# Reading a nanobody interface, mutation by mutation

A glutamate sat on one of the target's strands, its negative charge met by an arginine and polar neighbors from the nanobody. Around it lay valines and leucines, and beyond them an acidic tail. The target was a transporter-associated domain-containing protein from Sphingobacterium sp. dk4302, possibly just one domain of it.

Target sequence: MYFDDVQIRQREDGSYVIDGSYQLDDFIELFKINLTEDDEDEIGNLTTVAGLVFLLLDHIPEEGEQVVYKNLEFEVLDMDGHRIDKLIVNVQNESSDETANID

Starting nanobody: QVQLQESGGGLVQAGGSLRLSCAASGRTSDINRVGWFRQAPGTEREFVAAIWWETGNTYYADSVKGRFTISIDKAKNTVYLQMNSLKPEDTAVYYCAANALIGRYRLKEYWGQGTQVTVSS

A model of the two together, with the target as the first chain:
């Protein structure tokens, strides 16, 4: 998957830099995140990726804080006041399909 | 908590090879991802390579692709960095770093002390 736009950019090491304001529904579709019914109950009211990270951290973060959710790792890259401005996302692809045959 | 110990650094001539080891101890079952980073004097620390503990998936910086290989021996809780075709610009202190679960979602980052690699021309 190759993706490069204003709100998301892939870096040389394979990680992504993403605006915290990126829409959560679009993010879920882009990274093909599989949500259970319980997951949708927990996160279904959230609108942005930053909102998801706030939920997982359960406090206003400092830069460098990290969480894992499904096959994704998030790190807070940049804060603008109390708002997450940018995140780093690392994706763990499944070795059978995602790493061998993507693209 | 996780402790990391690097080894295998040293002096090598250009074109040579070295294998670095990163031995992990403590709560190693919680490790998510392990990486190698390097820092030359007067520069920022830079990413070299990473491996996902569970799947063995690997990622490399462009500057080392084709020359370096990261691998894992889960039985020994050890991650290796095989460095081939070394160049003087590979000279740096190499650090092993890992992140590991400390809760349902939260990760904590752990670093080794570093090992010096010097590549002479």
């Amino acid at each position: 998957m190759y993706f490069d736009d204003v709100q998301i950019r892939q870096r040389e090491d394979g990680s992504y830099v993403i605006d915290g304001s990126y829409q959560l529904d679009d993010f879920i579709e882009l990274f093909k995140i599989n949500l259970t019914e319980d997951d949708e109950d927990e996160i279904g009211n959230l609108t942005t990726v930053a909102g998801l990270v706030f939920l997982l951290l359960d406090h206003i973060p400092e830069e460098g804080e990290q969480v894992v959710y499904k096959n994704l790792e998030f790190e807070v890259l940049d804060m603008d006041g109390h708002r997450i401005d940018k995140l780093i996302v690392n994706v763990q692809n499944e070795s059978s399909d995602e790493t061998a045959n993507i693209d | 908590q996780v402790q990391l110990q690097e080894s295998g650094g040293g002096l090598v001539q250009a074109g040579g090879s070295l294998r670095l080891s990163c031995a992990a101890s403590g709560r190693t079952s919680d490790i998510n991802r392990v990486g190698w980073f390097r820092q030359a004097p007067g520069t920022e620390r830079e990413f070299v390579a990473a491996i996902w503990w569970e799947t063995g998936n690997t990622y490399y910086a462009d500057s080392v692709k084709g020359r370096f290989t990261i691998s894992i021996d889960k039985a020994k809780n050890t991650v290796y960095l095989q460095m081939n075709s070394l160049k003087p610009e590979d000279t740096a202190v190499y650090y092993c770093a890992a992140n590991a679960l400390i809760g349902r979602y939260r990760l904590k980052e752990y670093w080794g002390q570093g090992t010096q690699v010097t590549v002479s021309s």

Every structure here was computed, and every verdict on binding came from a prediction rather than a measurement. Numbering runs sequentially along each chain, without an antibody scheme, so that glutamate was the target's Glu73.

A script chose the mutations, all in the nanobody's binding loops, the CDRs. Each variant was built on the best design so far, called the reference, and its mutations were kept only if it became the new reference.

## Arginine 33 to lysine, asparagine 57 to serine, leucine 107 to methionine

Arg33 formed a salt bridge with the target's Glu73, and Asn57 hydrogen-bonded to its Asn93 backbone. Leu107 paired backbones with target Gln66 and lay against Val67, Val68 and Glu73.

What these mutations did, basically, was sharply reduce predicted binding. No reliable bound structure emerged. Each swap was chemically mild, but together they may have disturbed too much of the interface.

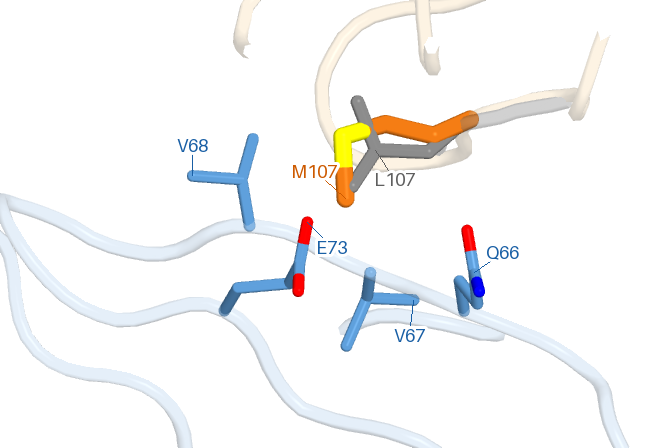
Leucine 107 to methionine, with the old side chain gray, the new one orange, and target Gln66, Val67, Val68 and Glu73 blue. The close-ups each come from a single predicted structure, whose polar contacts are dashed; only those that persist from model to model count as bonds in the text.

## Glutamate 54 to asparagine, arginine 106 to lysine, leucine 107 to arginine

Glu54 grazed the target's Gln92, Arg106 rested on its Leu57, and Leu107 covered its valines.

The predicted effect was much weaker binding, and the complex could not be modelled with confidence. Putting a charge against greasy valines is usually costly, though that mutation was not tested alone.

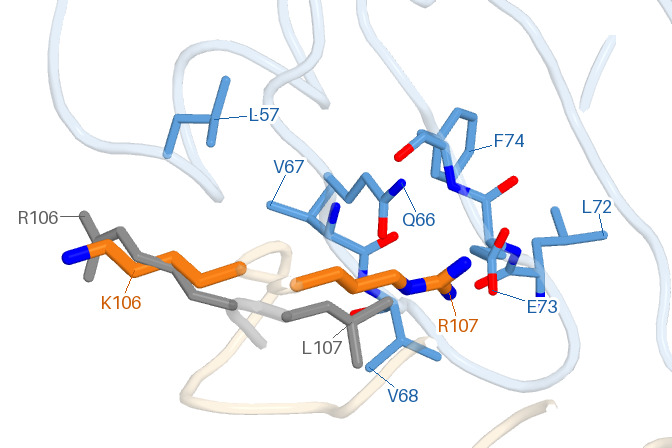
Leucine 107 to arginine and arginine 106 to lysine, overlaid on the earlier pose near target Leu57, Val68 and Glu73.

## Asparagine 57 to threonine, alanine 100 to valine, glutamate 109 to phenylalanine

Asn57 bonded to the target's Asn93 backbone and Glu109 to its Gln66. Ala100 had no lasting contact.

These mutations seemed unfavorable to predicted binding. Thr57 bonded to the target's Gln92 backbone instead, Val100 still had no steady partner, and Phe109 only brushed Gln66. The nanobody's Trp52 gained packing on Glu73, which perhaps did not repay the bond lost at 109.

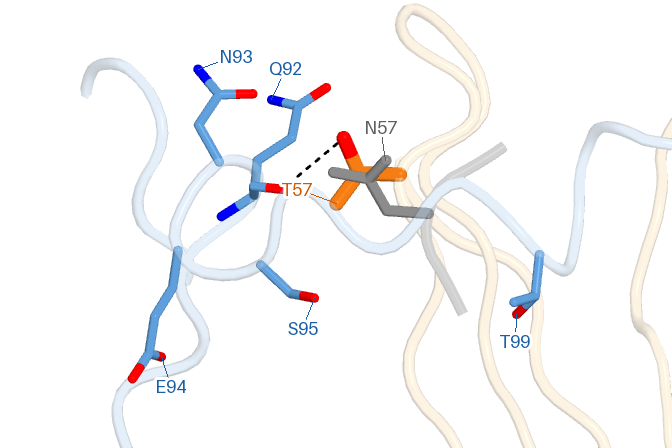
Asparagine 57 to threonine, beside target Gln92, Asn93 and Glu94.

## Asparagine 32 to valine, tyrosine 59 to asparagine, tyrosine 105 to tryptophan

Asn32 hydrogen-bonded to the target's Glu73 and Tyr59 to its Val91 backbone. Tyr105 lay on target Leu56 and Tyr69 and paired backbones with Val68.

Given these mutations, the variant was expected to surpass the reference in binding, and it became the new reference. Val32 settled on target Val68, Trp105 kept the tyrosine's contacts, and Asn59 skimmed target Asp13. Elsewhere, the nanobody's Arg33 gained a bond to Asn90, while its Asn99 and Glu109 lost theirs to Gln66. Better coverage of the hydrophobic patch may have outweighed the lost bonds, but no single mutation could take the credit.

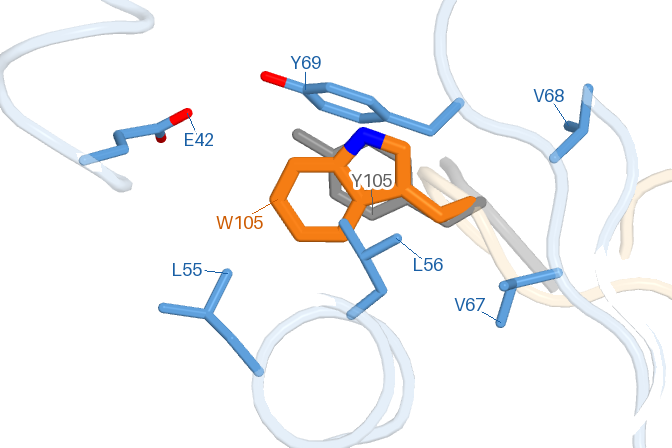
Tyrosine 105 to tryptophan, among target Leu55, Leu56, Val68 and Tyr69.

## Tryptophan 52 to valine, threonine 58 to valine, leucine 107 to methionine

Trp52 spanned the target's Leu72, Glu73 and Asn90 through Gln92. Thr58 grazed its Ser96, and Leu107 lay along the Gln66 strand.

This combination cut predicted binding drastically and left no trustworthy pose. Valine was probably too small to cover what the tryptophan had, although methionine 107 was also a suspect.

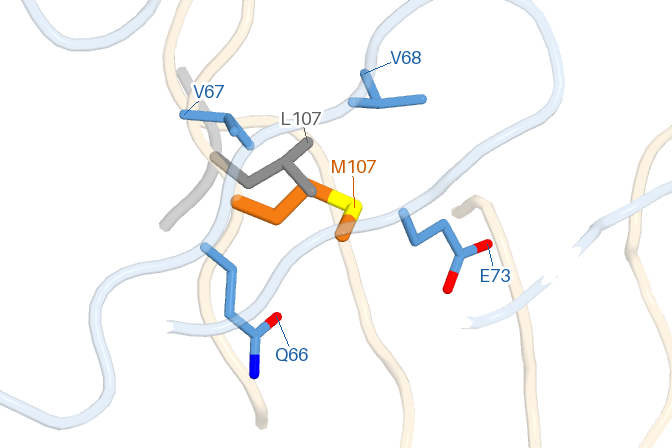
Leucine 107 to methionine, against target Gln66, Val67, Val68 and Glu73.

## Tryptophan 52 to leucine, arginine 104 to glutamine, leucine 107 to phenylalanine

Trp52 and Leu107 both pressed on the target's strands around Glu73, while Arg104 made a salt bridge to its helical Glu42.

Binding was predicted to get far weaker, and the placement became uncertain. Glutamine cannot form a salt bridge, and both hydrophobic swaps changed shape, so there were several possible causes.

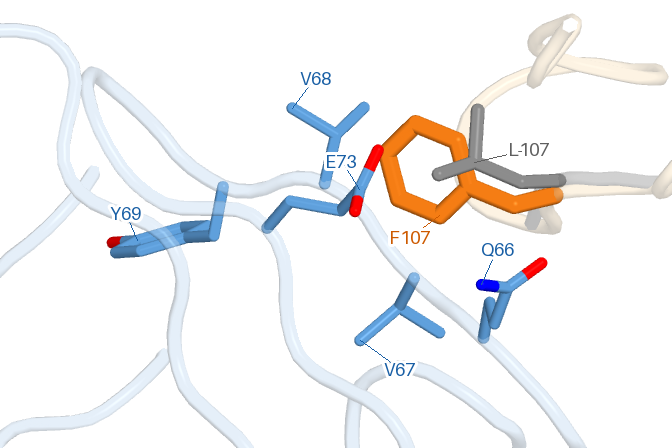
Leucine 107 to phenylalanine, overlaid on the earlier pose near target Val67, Val68 and Tyr69.

## Arginine 104 to glycine

Arg104, in CDR3, paired its positive charge with the target's Glu42.

In the reference, this lone mutation appeared highly unfavorable to modelled binding, with no dependable complex. Here the loss could be traced to one position. The salt bridge plausibly anchored CDR3, and glycine's flexibility may have loosened the loop further.

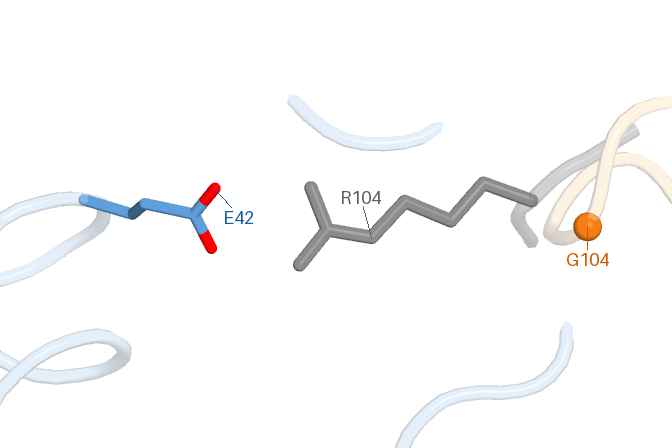
Arginine 104 to glycine, overlaid on the earlier pose opposite target Glu42.

## Glycine 56 to lysine, asparagine 57 to aspartate, asparagine 99 to tyrosine

Gly56 lightly touched the target's Ser96. Asn57 met its Gln92, Ser96 and Asn93 backbone, and Asn99 hydrogen-bonded to Glu73.

The variant was expected to fall far short of the reference in binding, and found no convincing position. Aspartate may have been repelled by the acidic tail, or tyrosine may have crowded Glu73.

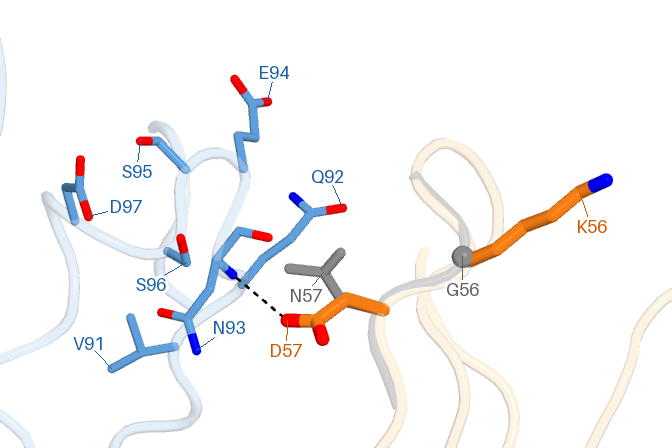
Asparagine 57 to aspartate and glycine 56 to lysine, along the target's Gln92 to Asp97 stretch.

## Threonine 58 to lysine, asparagine 99 to leucine, leucine 107 to isoleucine

Thr58 hardly reached the target's Ser96, while Asn99 and Leu107 both met its Glu73.

These mutations greatly reduced predicted binding, leaving the pose unresolved. Leucine's side chain could not replace Asn99's hydrogen bond, and isoleucine branches closer to the backbone, which may have spoiled the fit at 107.

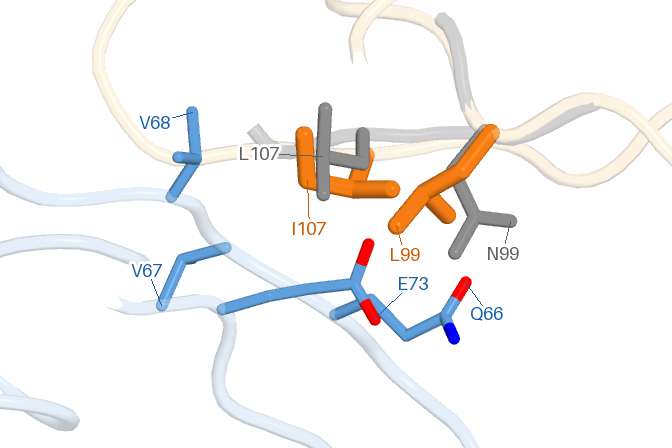
Leucine 107 to isoleucine and asparagine 99 to leucine, overlaid on the earlier pose near target Val68 and Glu73.

## Arginine 33 to lysine, arginine 106 to phenylalanine, leucine 107 to glutamine

Arg33 engaged the target's Glu73 and Asn90, Arg106 leaned on its Leu57, and Leu107 covered its valines.

The computed result was much weaker binding, without a credible complex. Lysine keeps the charge but lacks arginine's forked tip for bridging partners, and polar glutamine probably suited the valines poorly.

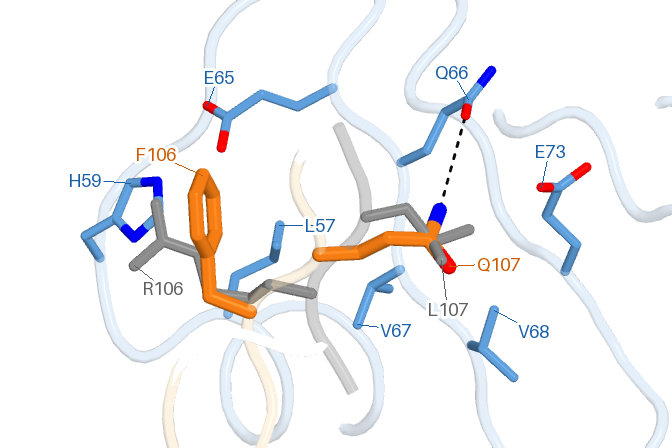
Arginine 106 to phenylalanine and leucine 107 to glutamine, near target Leu57, Gln66 and Val68.

## Threonine 58 to lysine, arginine 104 to leucine, arginine 106 to isoleucine

Thr58 skimmed the target's Ser96, and the arginines met its Glu42 and Leu57, respectively.

This set seemed very unfavorable to predicted binding, and no pose was convincing. As with glycine at 104, losing the Glu42 salt bridge may have been enough.

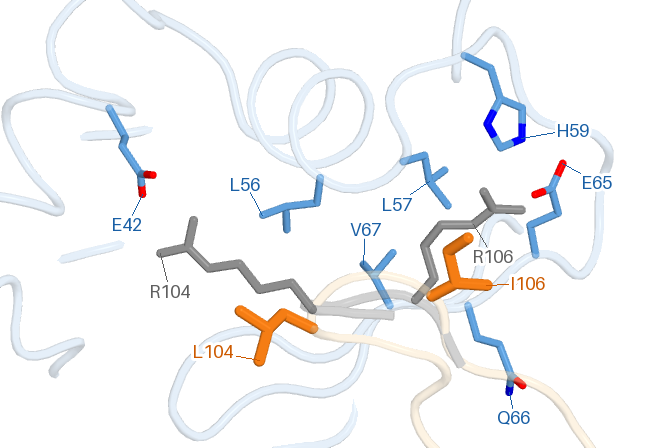
Arginine 106 to isoleucine and arginine 104 to leucine, overlaid on the earlier pose near target Glu42 and Leu57.

## Tryptophan 52 to methionine, asparagine 99 to leucine, arginine 104 to tryptophan

Trp52 lay across the target's strands, Asn99 bonded to its Glu73, and Arg104 paired with its Glu42.

The variant was expected to bind far less well than the reference, and could not be placed reliably. Greasier residues at 99 and 104 presumably left both glutamates less well partnered, while methionine lacked tryptophan's broad face.

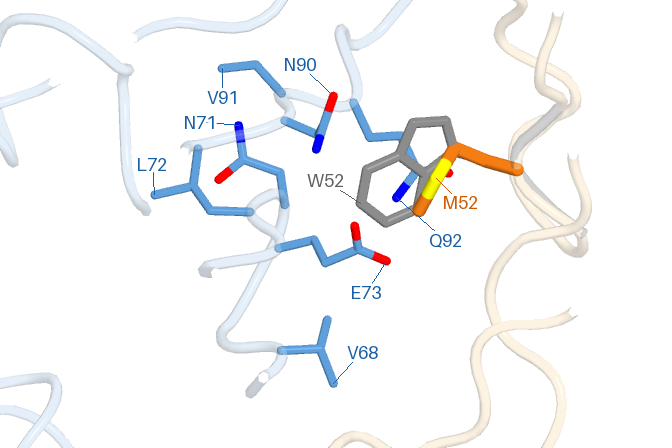
Tryptophan 52 to methionine, overlaid on the earlier pose near target Glu73, Asn90 and Gln92.

## Glutamate 109 to arginine

Glu109 by now only brushed the target's Gln66.

What this mutation did was boost predicted binding, and the variant became the reference. Arg109 touched Gln66 just as lightly, so contacts did not explain the gain. Reversing the charge may have improved longer-range attraction to this acidic target.

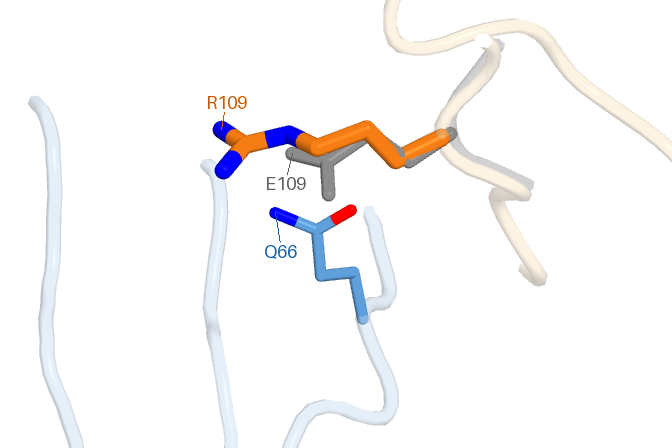
Glutamate 109 to arginine, beside target Gln66.

## Arginine 33 to lysine, asparagine 57 to tyrosine, arginine 106 to serine

Arg33 held the target's Glu73 and Asn90, Asn57 now bonded to its Gln92 backbone, and Arg106 rested on its Leu57.

The predicted effect was far weaker binding, with the docking left in doubt. Lysine 33 was again a suspect, but so were the extra bulk at 57 and the lost charge at 106.

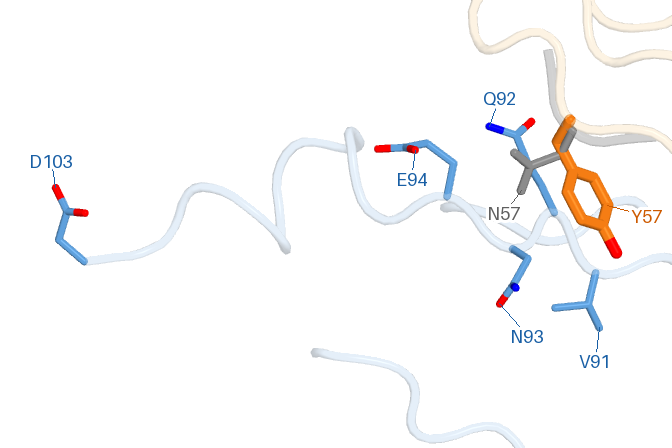
Asparagine 57 to tyrosine, near target Gln92, Asn93 and Glu94.

## Arginine 33 to glutamine, arginine 104 to tyrosine, arginine 106 to serine

These arginines met the target's Glu73, Glu42 and Leu57, respectively.

Replacing them seemed strongly unfavorable to computed binding, and no reliable complex formed. Stripping positive charge, salt bridges included, probably removed much of the attraction to the target.

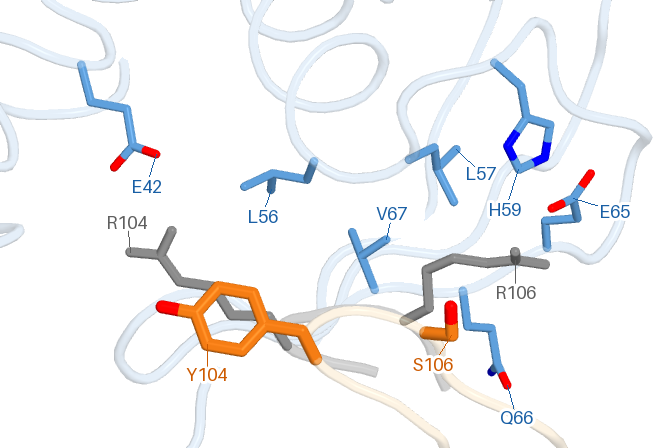
Arginine 106 to serine and arginine 104 to tyrosine, overlaid on the earlier pose near target Glu42 and Leu57.

## Threonine 55 to tyrosine, asparagine 57 to threonine, alanine 100 to valine

Thr55 and Asn57 each touched and hydrogen-bonded to the target's Gln92. Ala100 had no regular partner.

With these mutations, the variant was expected to bind better than the reference, and replaced it. Tyr55 bonded to Gln92 through its backbone and extended its packing to target Glu94. Thr57 bonded to the Asn93 backbone, and Val100 remained without steady contact. The nanobody's Trp52 added packing on Val68 and Leu72 and a bond to the Val91 backbone, while Trp105 lost touch with Glu42.

Thr57 and Val100 had earlier appeared in a variant predicted to be weaker. That hinted at a role for Tyr55's larger surface, but the backgrounds differed, so it was not isolated.

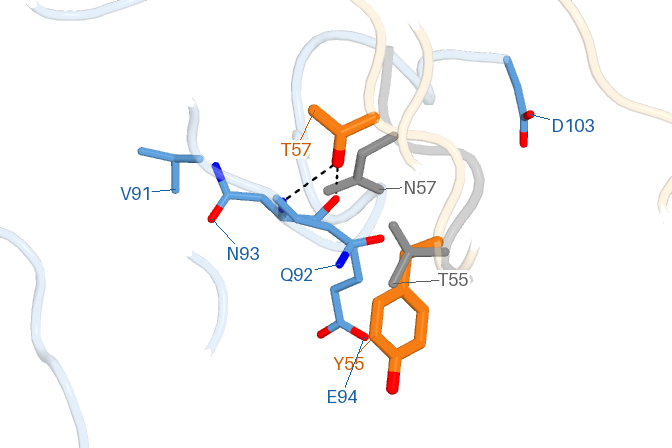
Asparagine 57 to threonine and threonine 55 to tyrosine, beside target Gln92, Asn93 and Glu94.

## Glycine 56 to histidine

Gly56 made only glancing contact with the target's Gln92.

This mutation left predicted binding about as it was, so the reference stayed. His56 made the same faint contact, suggesting room for a side chain but little for it to grip.

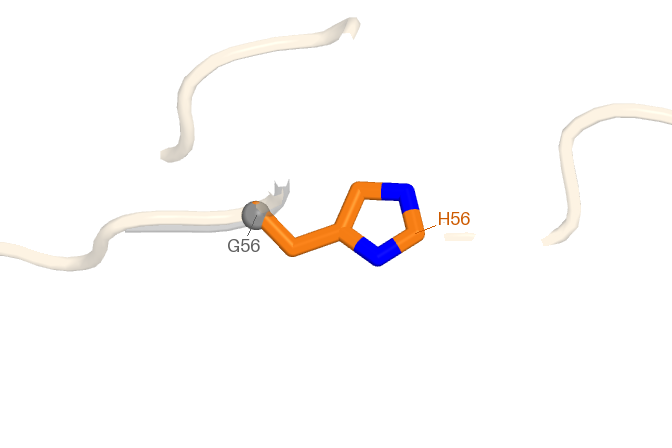
Glycine 56 to histidine, with no target residue near enough to draw.

## Tryptophan 52 to isoleucine, threonine 57 to glutamine, arginine 106 to isoleucine

Trp52 stretched from the target's Val68 to its Gln92, and Thr57 met its Gln92 and Asn93. Arg106 now only skimmed the surface around target Leu57.

The expected effect was much weaker binding, again with no dependable pose. Losing the tryptophan's wide footprint was a plausible cause, though the other mutations could have contributed.

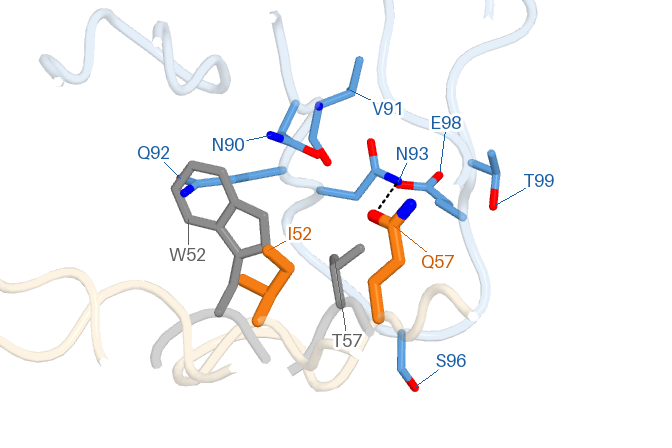
Tryptophan 52 to isoleucine and threonine 57 to glutamine, near target Asn90, Val91 and Gln92.

## The final design

The best design was the variant that introduced Tyr55. It carried Val32, Tyr55, Thr57, Asn59, Val100, Trp105 and Arg109, and was predicted to bind far better than the start, with a confidently modelled interface.

Final nanobody: QVQLQESGGGLVQAGGSLRLSCAASGRTSDIVRVGWFRQAPGTEREFVAAIWWEYGTTNYADSVKGRFTISIDKAKNTVYLQMNSLKPEDTAVYYCAANVLIGRWRLKRYWGQGTQVTVSS

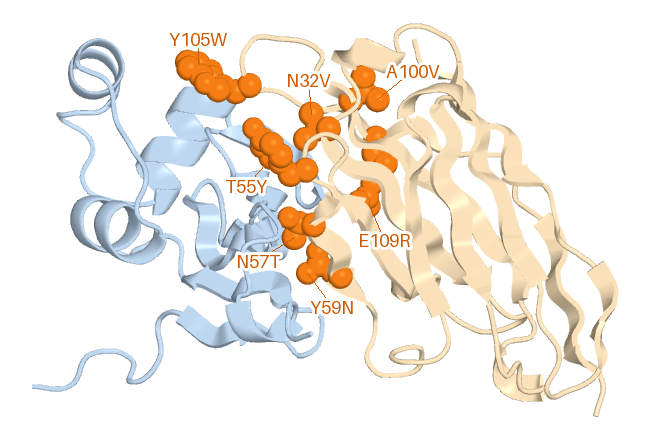
The final complex, with the target pale blue, the nanobody pale orange, and side chains that differ from the start as orange spheres.

## What this target wants from a binder

The predictions favored positive charge facing the target's glutamates. The nanobody's Arg104 paired with Glu42, and its Arg33 with Glu73, helped by a hydrogen bond from Asn99. Arginine also beat glutamate at 109, despite minimal contact.

They also favored broad, well-fitted hydrophobic side chains. The nanobody's Trp52 spanned the strands, Trp105 covered target Leu55, Leu56 and Tyr69, and Leu107 lay on Val67 and Val68. Positions 105 and 107 also paired backbones with that strand. Toward the tail, an aromatic at 55 and a small polar residue at 57 suited target Gln92 through Glu94, while position 56 tolerated histidine without benefit.

Above all, the predictions argued against removing Arg104. Every variant that replaced Arg33, Trp52, Asn99, Arg106 or Leu107 also fared far worse, even with similar side chains. Those mutations always came in groups, so these residues looked prudent to keep, although none was individually shown to be essential.